# Designing a minibinder against MraZ

The starting design is a 71-residue minibinder with four helices, set against the bacterial transcriptional regulator MraZ. Every structure and binding outcome here is computed rather than measured.

Target: MFRGTFKHTIDGKGRLSIPSKYRELLETRYELPLYVTLQEDHLIVFPADEWRVFEAKFNEVSVFDNKLRMLQRHFYSMAHDVTVDKAGRILLPQTLREQSGLDKNVLICGMVNTFEIWDPERYEKSYDSFVKNSGESFAAAREYGI

Starting design: MEALRADPDARRAFRRNLYKYVEAKRAGDDERADQHYLNMFMTILMAGRRAGAPSKLDEEEKELMYRISKL

The predicted pose of the binder on its target:
């Protein structure tokens, strides 16, 4: 299980060291390669086995919704498979770094079956947006306890 | 839905994207709204995976996303 938050750096070639605890998990409990994709303003990293589970679930839902089907195609077009090198680093494609706003300093955040890569300032701002999420448009979410 | 309710990080991500979805819809920015709609859907799926929930969206999750799509 990927847990904790780590401060790391991306080098001039776009390489990012994987935390040693995560490298151990990837060697013993998960499958390679890794799949890296963009959500709104951070990257999500899936082990290959977790990626397959996600794909299967996504495919089930999108079959019945043409809009989701179109968005799914775009999502998959942005996904990149990466390998972990001998030094325990991954190469992050320049397009993903640019689109996610990643620079030298990053946070790596464990999310149990995946981990995320954030710009530290954007990470802090994601907590601030929490306060703005009240009002009538959120009535449906509140009814479901969200 | 229980996975989403029980996961504070997932709830935060869902609400953030809901806010931005509404904002994009009001601005007539359909591409940005579509991205946030997708992000909310992904949040549900990933929270369910973390919690070991069934592979399908449940009826509450489907109804919530439908109601959001009508905002």
């Amino acid at each position: 299980m990927f847990r904790g938050t780590f401060k790391h750096t991306i080098d001039g070639k776009g390489r990012l060291s994987i935390p040693s605890k995560y490298r151990e998990l990837l060697e013993t409990r998960y499958e390679l390669p890794l799949y890296v994709t963009l959500q709104e303003d951070h990257l999500i990293v899936f082990p290959a086995d977790e990626w397959r589970v996600f794909e299967a679930k996504f495919n089930e839902v999108s079959v019945f919704d043409n809009k989701l089907r179109m968005l799914q195609r775009h999502f998959y077009s942005m996904a990149h498979d990466v390998t972990v090198d001998k030094a325990g680093r991954i190469l992050l494609p320049q397009t993903l770094r640019e689109q996610s706003g990643l620079d030298k300093n990053v946070l790596i955040c464990g999310m149990v079956n995946t981990f995320e890569i954030w710009d530290p300032e954007r990470y802090e701002k994601s907590y601030d947006s929490f306060v703005k999420n009240s009002g009538e448009s959120f009535a449906a979410a509140r009814e479901y306890g969200i | 839905m229980e996975a989403l309710r029980a996961d504070p990080d997932a709830r935060r991500a869902f609400r953030r994207n809901l806010y931005k979805y509404v904002e994009a819809k009001r601005a007539g920015d359909d591409e940005r709204a579509d991205q946030h709609y997708l992000n909310m859907f992904m949040t549900i799926l990933m929270a369910g995976r973390r919690a070991g929930a069934p592979s399908k969206l449940d009826e509450e999750e489907k109804e919530l996303m439908y109601r959001i799509s009508k905002l």

Helix 3 lies across a hydrophobic patch formed by target F46, F54, F58 and F75. The other helices meet the target's C-terminal stretch, including F138, Y144 and I146. Each step makes replacements in the working design, the best so far. Residues belong to the binder unless marked as the target's.

## Step 1: R to N at position 16, K to H at position 20

In helix 2, R16 and K20 form salt bridges with target D41 and E40, respectively. Is the variant predicted to bind more strongly?

Result: No, it appears comparable, and the working design stays. N16 touches target V131, while H20 has no steady partner. Both bridges seem dispensable.

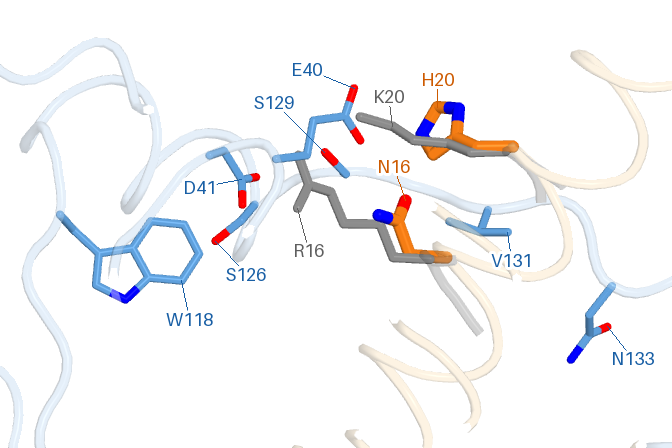
Replacements at positions 16 and 20 near target E40, D41 and V131, with old side chains gray, new ones orange and target residues blue. Only one of the repeated predictions is pictured each time, with dashes for its possible hydrogen bonds; a bond that most other predictions lack is treated as absent in the text.

## Step 2: R to F at position 5, E to F at position 60

R5 in helix 1 hydrogen-bonds to the backbone of target Y144, which E60 in helix 4 also touches. Would these replacements disrupt binding?

Result: Yes, predicted binding is severely disrupted, and both are dropped. No reliable bound arrangement emerges. Phenylalanine cannot supply the side-chain hydrogen bond, but either replacement could be responsible.

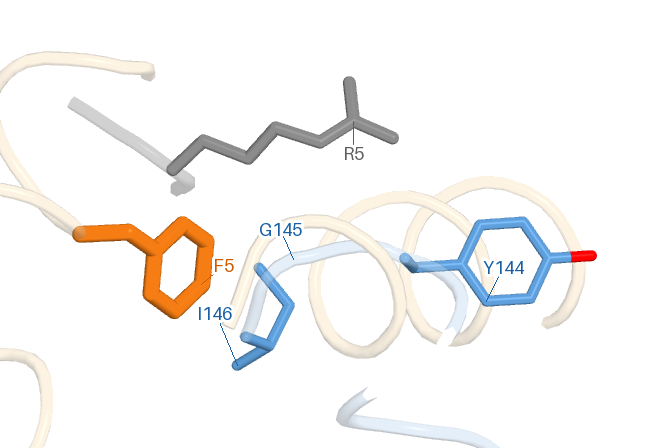
R to F at position 5, laid onto the earlier pose, near target Y144 and I146.

## Step 3: L to F at position 18, K to I at position 20, E to D at position 60, R to L at position 67

L18 contacts target F138, K20 pairs with target E40, E60 touches target Y144, and R67 pairs with target E143. With only these differences, would binding remain the same?

Result: No, it is predicted to decrease, so none is kept. F18 adds target S137 and D60 keeps its partner, but I20 and L67 only graze the target. L64 loses target A140, and F41 loses target F58. Disturbed packing may matter, though no single cause is isolated.

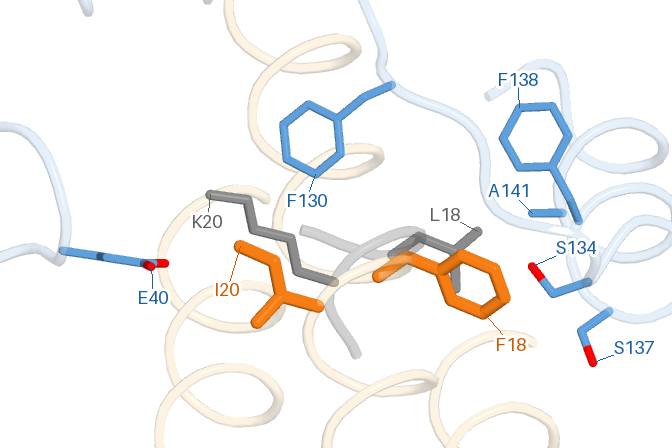
Replacements at positions 18 and 20 near target E40, S137 and F138.

## Step 4: R to Q at position 15, M to I at position 42

R15 touches target F138 and hydrogen-bonds to the backbone of target I146. M42, in helix 3, rests on target F54 and F75. Does this pair favour or disfavour binding?

Result: It favours predicted binding, and both carry forward. I42 keeps the same aromatic partners, while Q15 makes only light contact. The stiffer isoleucine may suit the patch, but the contacts do not explain the gain.

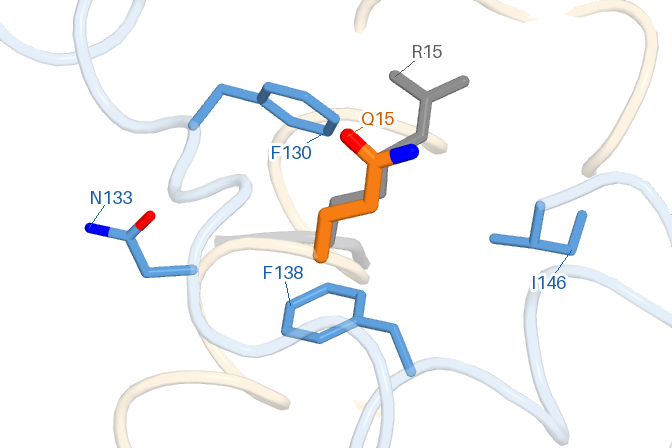
R to Q at position 15 near target F130, F138 and I146.

## Step 5: L to F at position 18, F to M at position 41, R to E at position 49, S to D at position 55

L18 touches target F138, and F41 touches target F58, V61 and L68. R49 pairs with target E50, while loop residue S55 meets target K57. True or false: this variant binds less well than the working design.

Result: True, predicted binding is far weaker, and all four are discarded. The model cannot place the binder with confidence. Repulsion between E49 and target E50 is one possible cause.

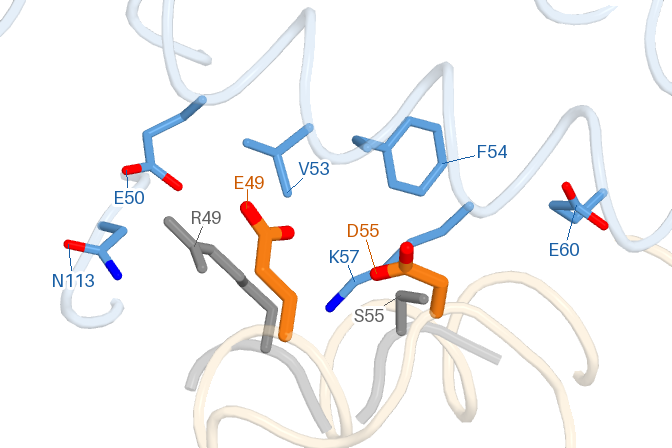
Replacements at positions 49 and 55 near target E50, K57 and E60.

## Step 6: D to E at position 9, N to F at position 39, M to L at position 46, R to M at position 49

D9 grazes target Y127. Along helix 3, N39 touches target Q39, M46 contacts target I44, F46, F54 and T114, and R49 pairs with target E50. What is the expected outcome?

Result: Probably improved binding, and all four are kept. E9 remains peripheral, F39 lies against target Q39 and E40, and L46 retains target F46 and F54. M49 spreads over target E50, V53, F54 and K57. Broader nonpolar packing may outweigh the lost salt bridge, though the credit cannot be divided.

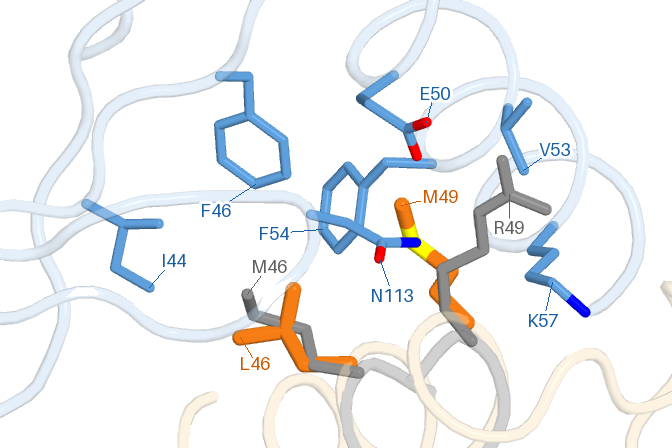
Replacements at positions 46 and 49 near target F46, E50 and F54.

## Step 7: T to S at position 43, L to W at position 45

In helix 3, T43 hydrogen-bonds to target Q39, and L45 sits against target F54 and F58. Is the variant predicted to bind more strongly?

Result: No, it appears to bind much more weakly, and is dropped. S43 loses the hydrogen bond, and W45 trades target F54 for V61. Tryptophan may be too bulky here, and the weakened polar contact may contribute.

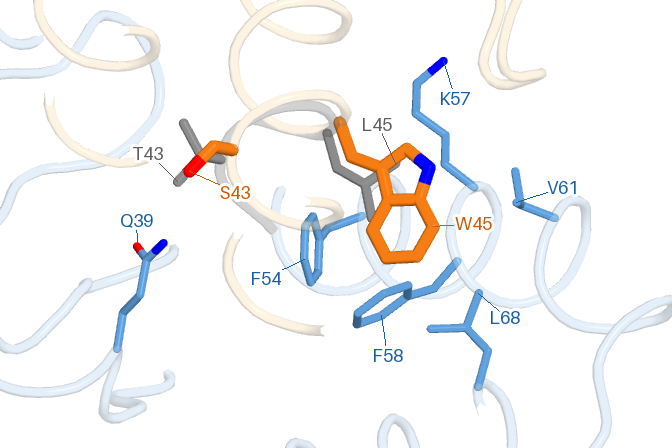
Replacements at positions 43 and 45 near target Q39, F54 and F58.

## Step 8: F to Y at position 39

F39 lies against target Q39 and E40, with a backbone hydrogen bond to the former. Would tyrosine disrupt binding?

Result: No, modelled binding looks undisturbed, and F39 stays. Y39 keeps both neighbours without that bond, suggesting that the ring suffices and the hydroxyl adds little.

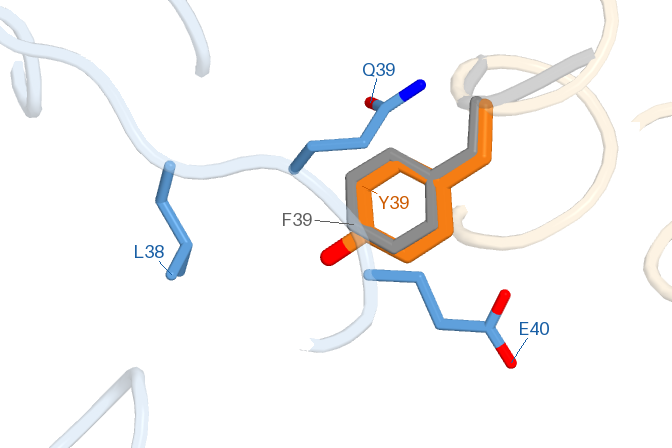
F to Y at position 39 near target L38, Q39 and E40.

## Step 9: K to A at position 56

K56, in the loop after helix 3, touches target E60. With this difference alone, would binding remain the same?

Result: No, it is predicted to increase, and A56 is kept. It adds contact with target K57 and a backbone hydrogen bond to target E60. A small, neutral side chain may let the loop settle closer and avoid repelling the target's lysine.

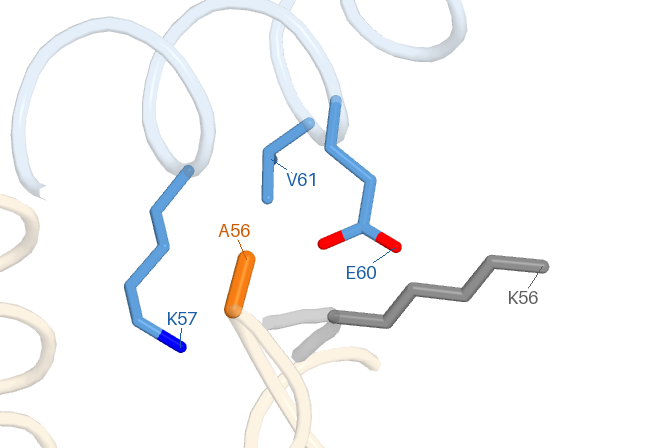
K to A at position 56 near target K57, E60 and V61.

## Step 10: D to I at position 34, R to F at position 50

Near opposite ends of helix 3, D34 pairs with target K67 and R50 touches target M111 and V112. Do these replacements favour or disfavour binding?

Result: They strongly disfavour predicted binding, and neither is kept. I34 shifts to target M70 and H74, F50 keeps only target M111, and Y37 loses target K67 and L68. The lost salt bridge may have positioned the helix, though F50 could also be responsible.

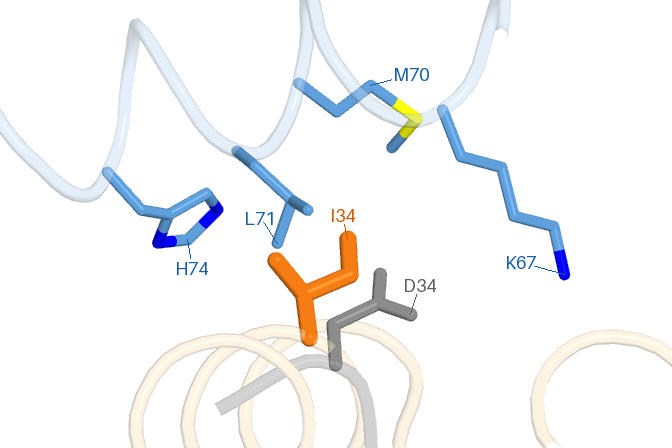
D to I at position 34 near target K67, M70 and H74.

## Step 11: N to K at position 17, R to V at position 50

N17 in helix 2 hydrogen-bonds to target E40, while R50 spans target M111 and V112. True or false: this variant binds less well than the working design.

Result: True, predicted binding falls, and both are dropped. K17 only brushes target Q39 and E40, R16 loses its bridge to target E40, and V50 reaches only target V112. Arginine's length may matter at position 50, but it is never replaced alone.

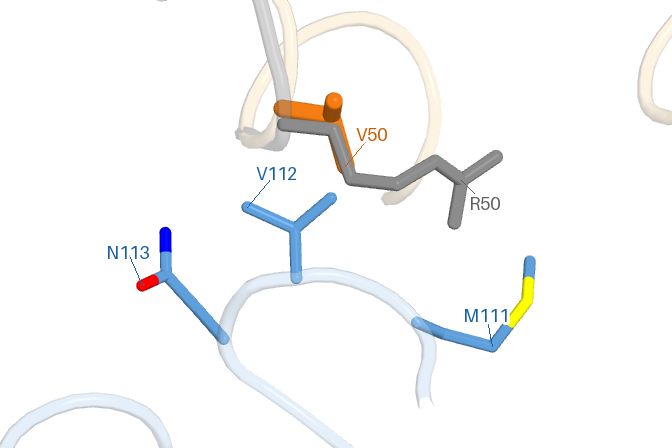
R to V at position 50 near target M111, V112 and N113.

## Step 12: R to Q at position 26

R26 in helix 2 just reaches target S137. What is the expected outcome?

Result: Probably unchanged binding, so R26 stays. Q26 has no steady target contact, consistent with a position at the interface's edge.

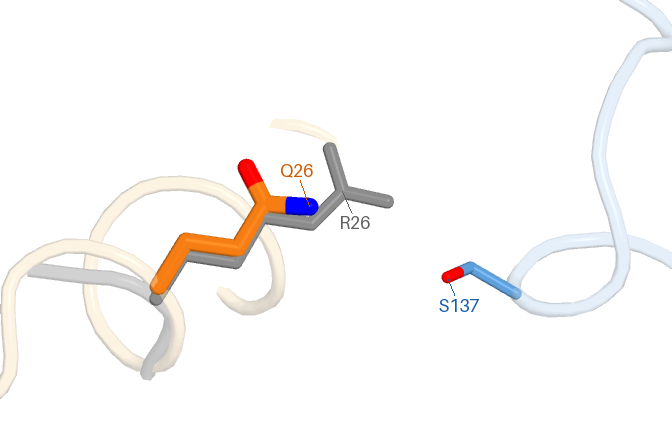
R to Q at position 26 near target S137.

## Step 13: M to I at position 1, I to Y at position 42

M1 touches target Y144 and I146, and I42 rests on target F54 and F75. Is the variant predicted to bind more strongly?

Result: No, it appears comparable, and is not adopted. I1 keeps both partners. Y42 adds target Q39 and M78, but L38 loses target L71 and F41 loses target F58, so gains and losses may cancel.

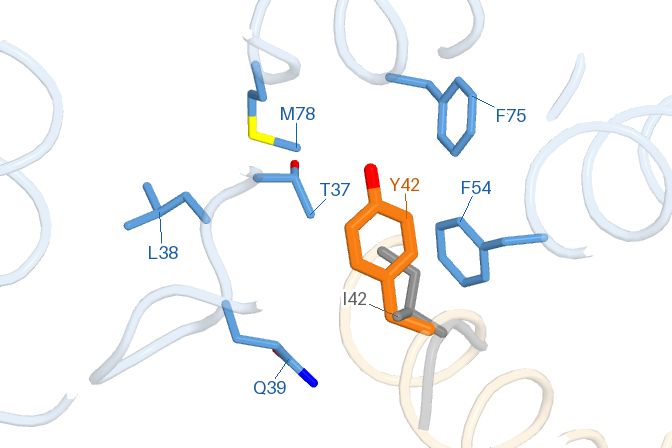
I to Y at position 42 near target Q39, F54, F75 and M78.

## Step 14: Y to M at position 19

Y19 in helix 2 lies against target F138. Would methionine disrupt binding?

Result: No, predicted binding looks undisturbed, and Y19 stays. M19 contacts target V131 and F138, so a flexible nonpolar chain apparently serves as well as a ring.

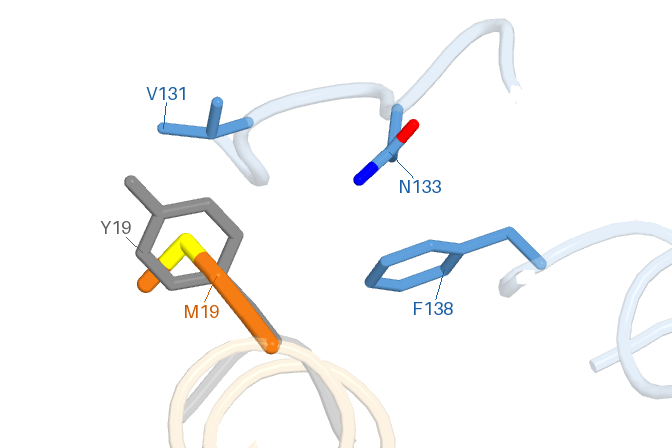
Y to M at position 19 near target V131 and F138.

## Step 15: F to V at position 41, A to V at position 53

F41 touches target F58, V61 and L68, while the loop backbone at A53 hydrogen-bonds to target K57. With only these differences, would binding remain the same?

Result: No, it is predicted to increase, and both are kept. V41 contacts only target L68, and V53 preserves the backbone bond. P54 also bonds to target K57, and Y37 gains target D65. Less bulk may let the helix reseat, though neither replacement is tested alone.

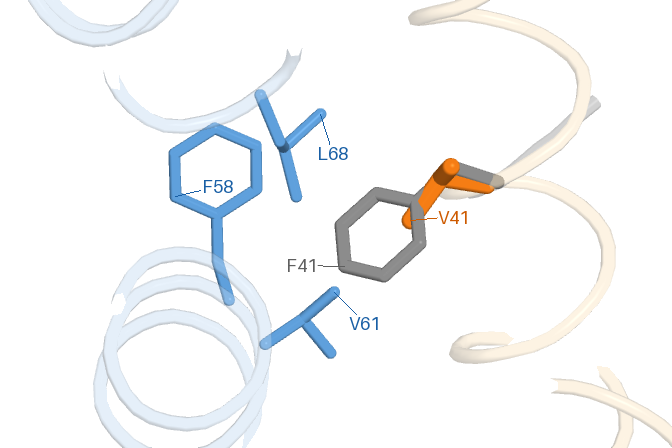
F to V at position 41 near target F58, V61 and L68.

## Step 16: R to I at position 67, L to H at position 71

R67 touches target A140 and pairs with target E143, while the terminal L71 meets target S137. Does this pair favour or disfavour binding?

Result: It is predicted to do neither, and the working design stays. I67 retains target A140, and H71 skims target S137. This salt bridge also seems dispensable.

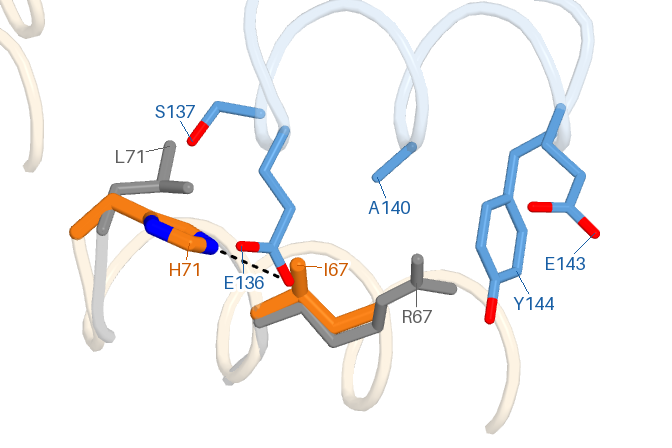
Replacements at positions 67 and 71 near target S137, A140 and E143.

## What MraZ wants from a binder

The best design combines steps 4, 6, 9 and 15. Its interface is modelled with confidence, and its predicted binding far exceeds that of the starting design.

Final design: MEALRADPEARRAFQRNLYKYVEAKRAGDDERADQHYLFMVITILLAGMRAGVPSALDEEEKELMYRISKL

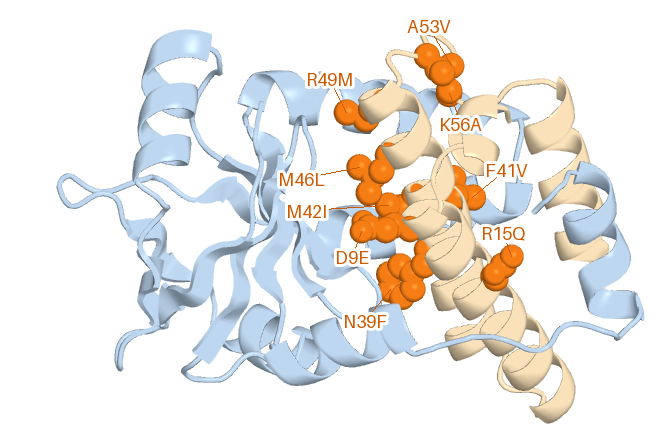
The final complex, with the target pale blue, the binder pale orange and side chains that differ from the start as orange spheres.

The predictions favour a nonpolar face on helix 3, with medium-sized L38, I42, L45, L46 and M49 covering the target's aromatic patch. Position 39 accepts either ring tried, and valine suffices at 41. The following loop does well with a small residue at 56 and backbone bonds to target K57. Nonpolar residues at 1, 18, 19 and 64 cover the target's C-terminal stretch.

The predictions also favour keeping R5, N17, D34, T43, R50 and E60, while avoiding phenylalanine at 18, tryptophan at 45 and glutamate at 49, although this evidence all comes from combined replacements. The charges at 16, 20, 26 and 67 appear optional.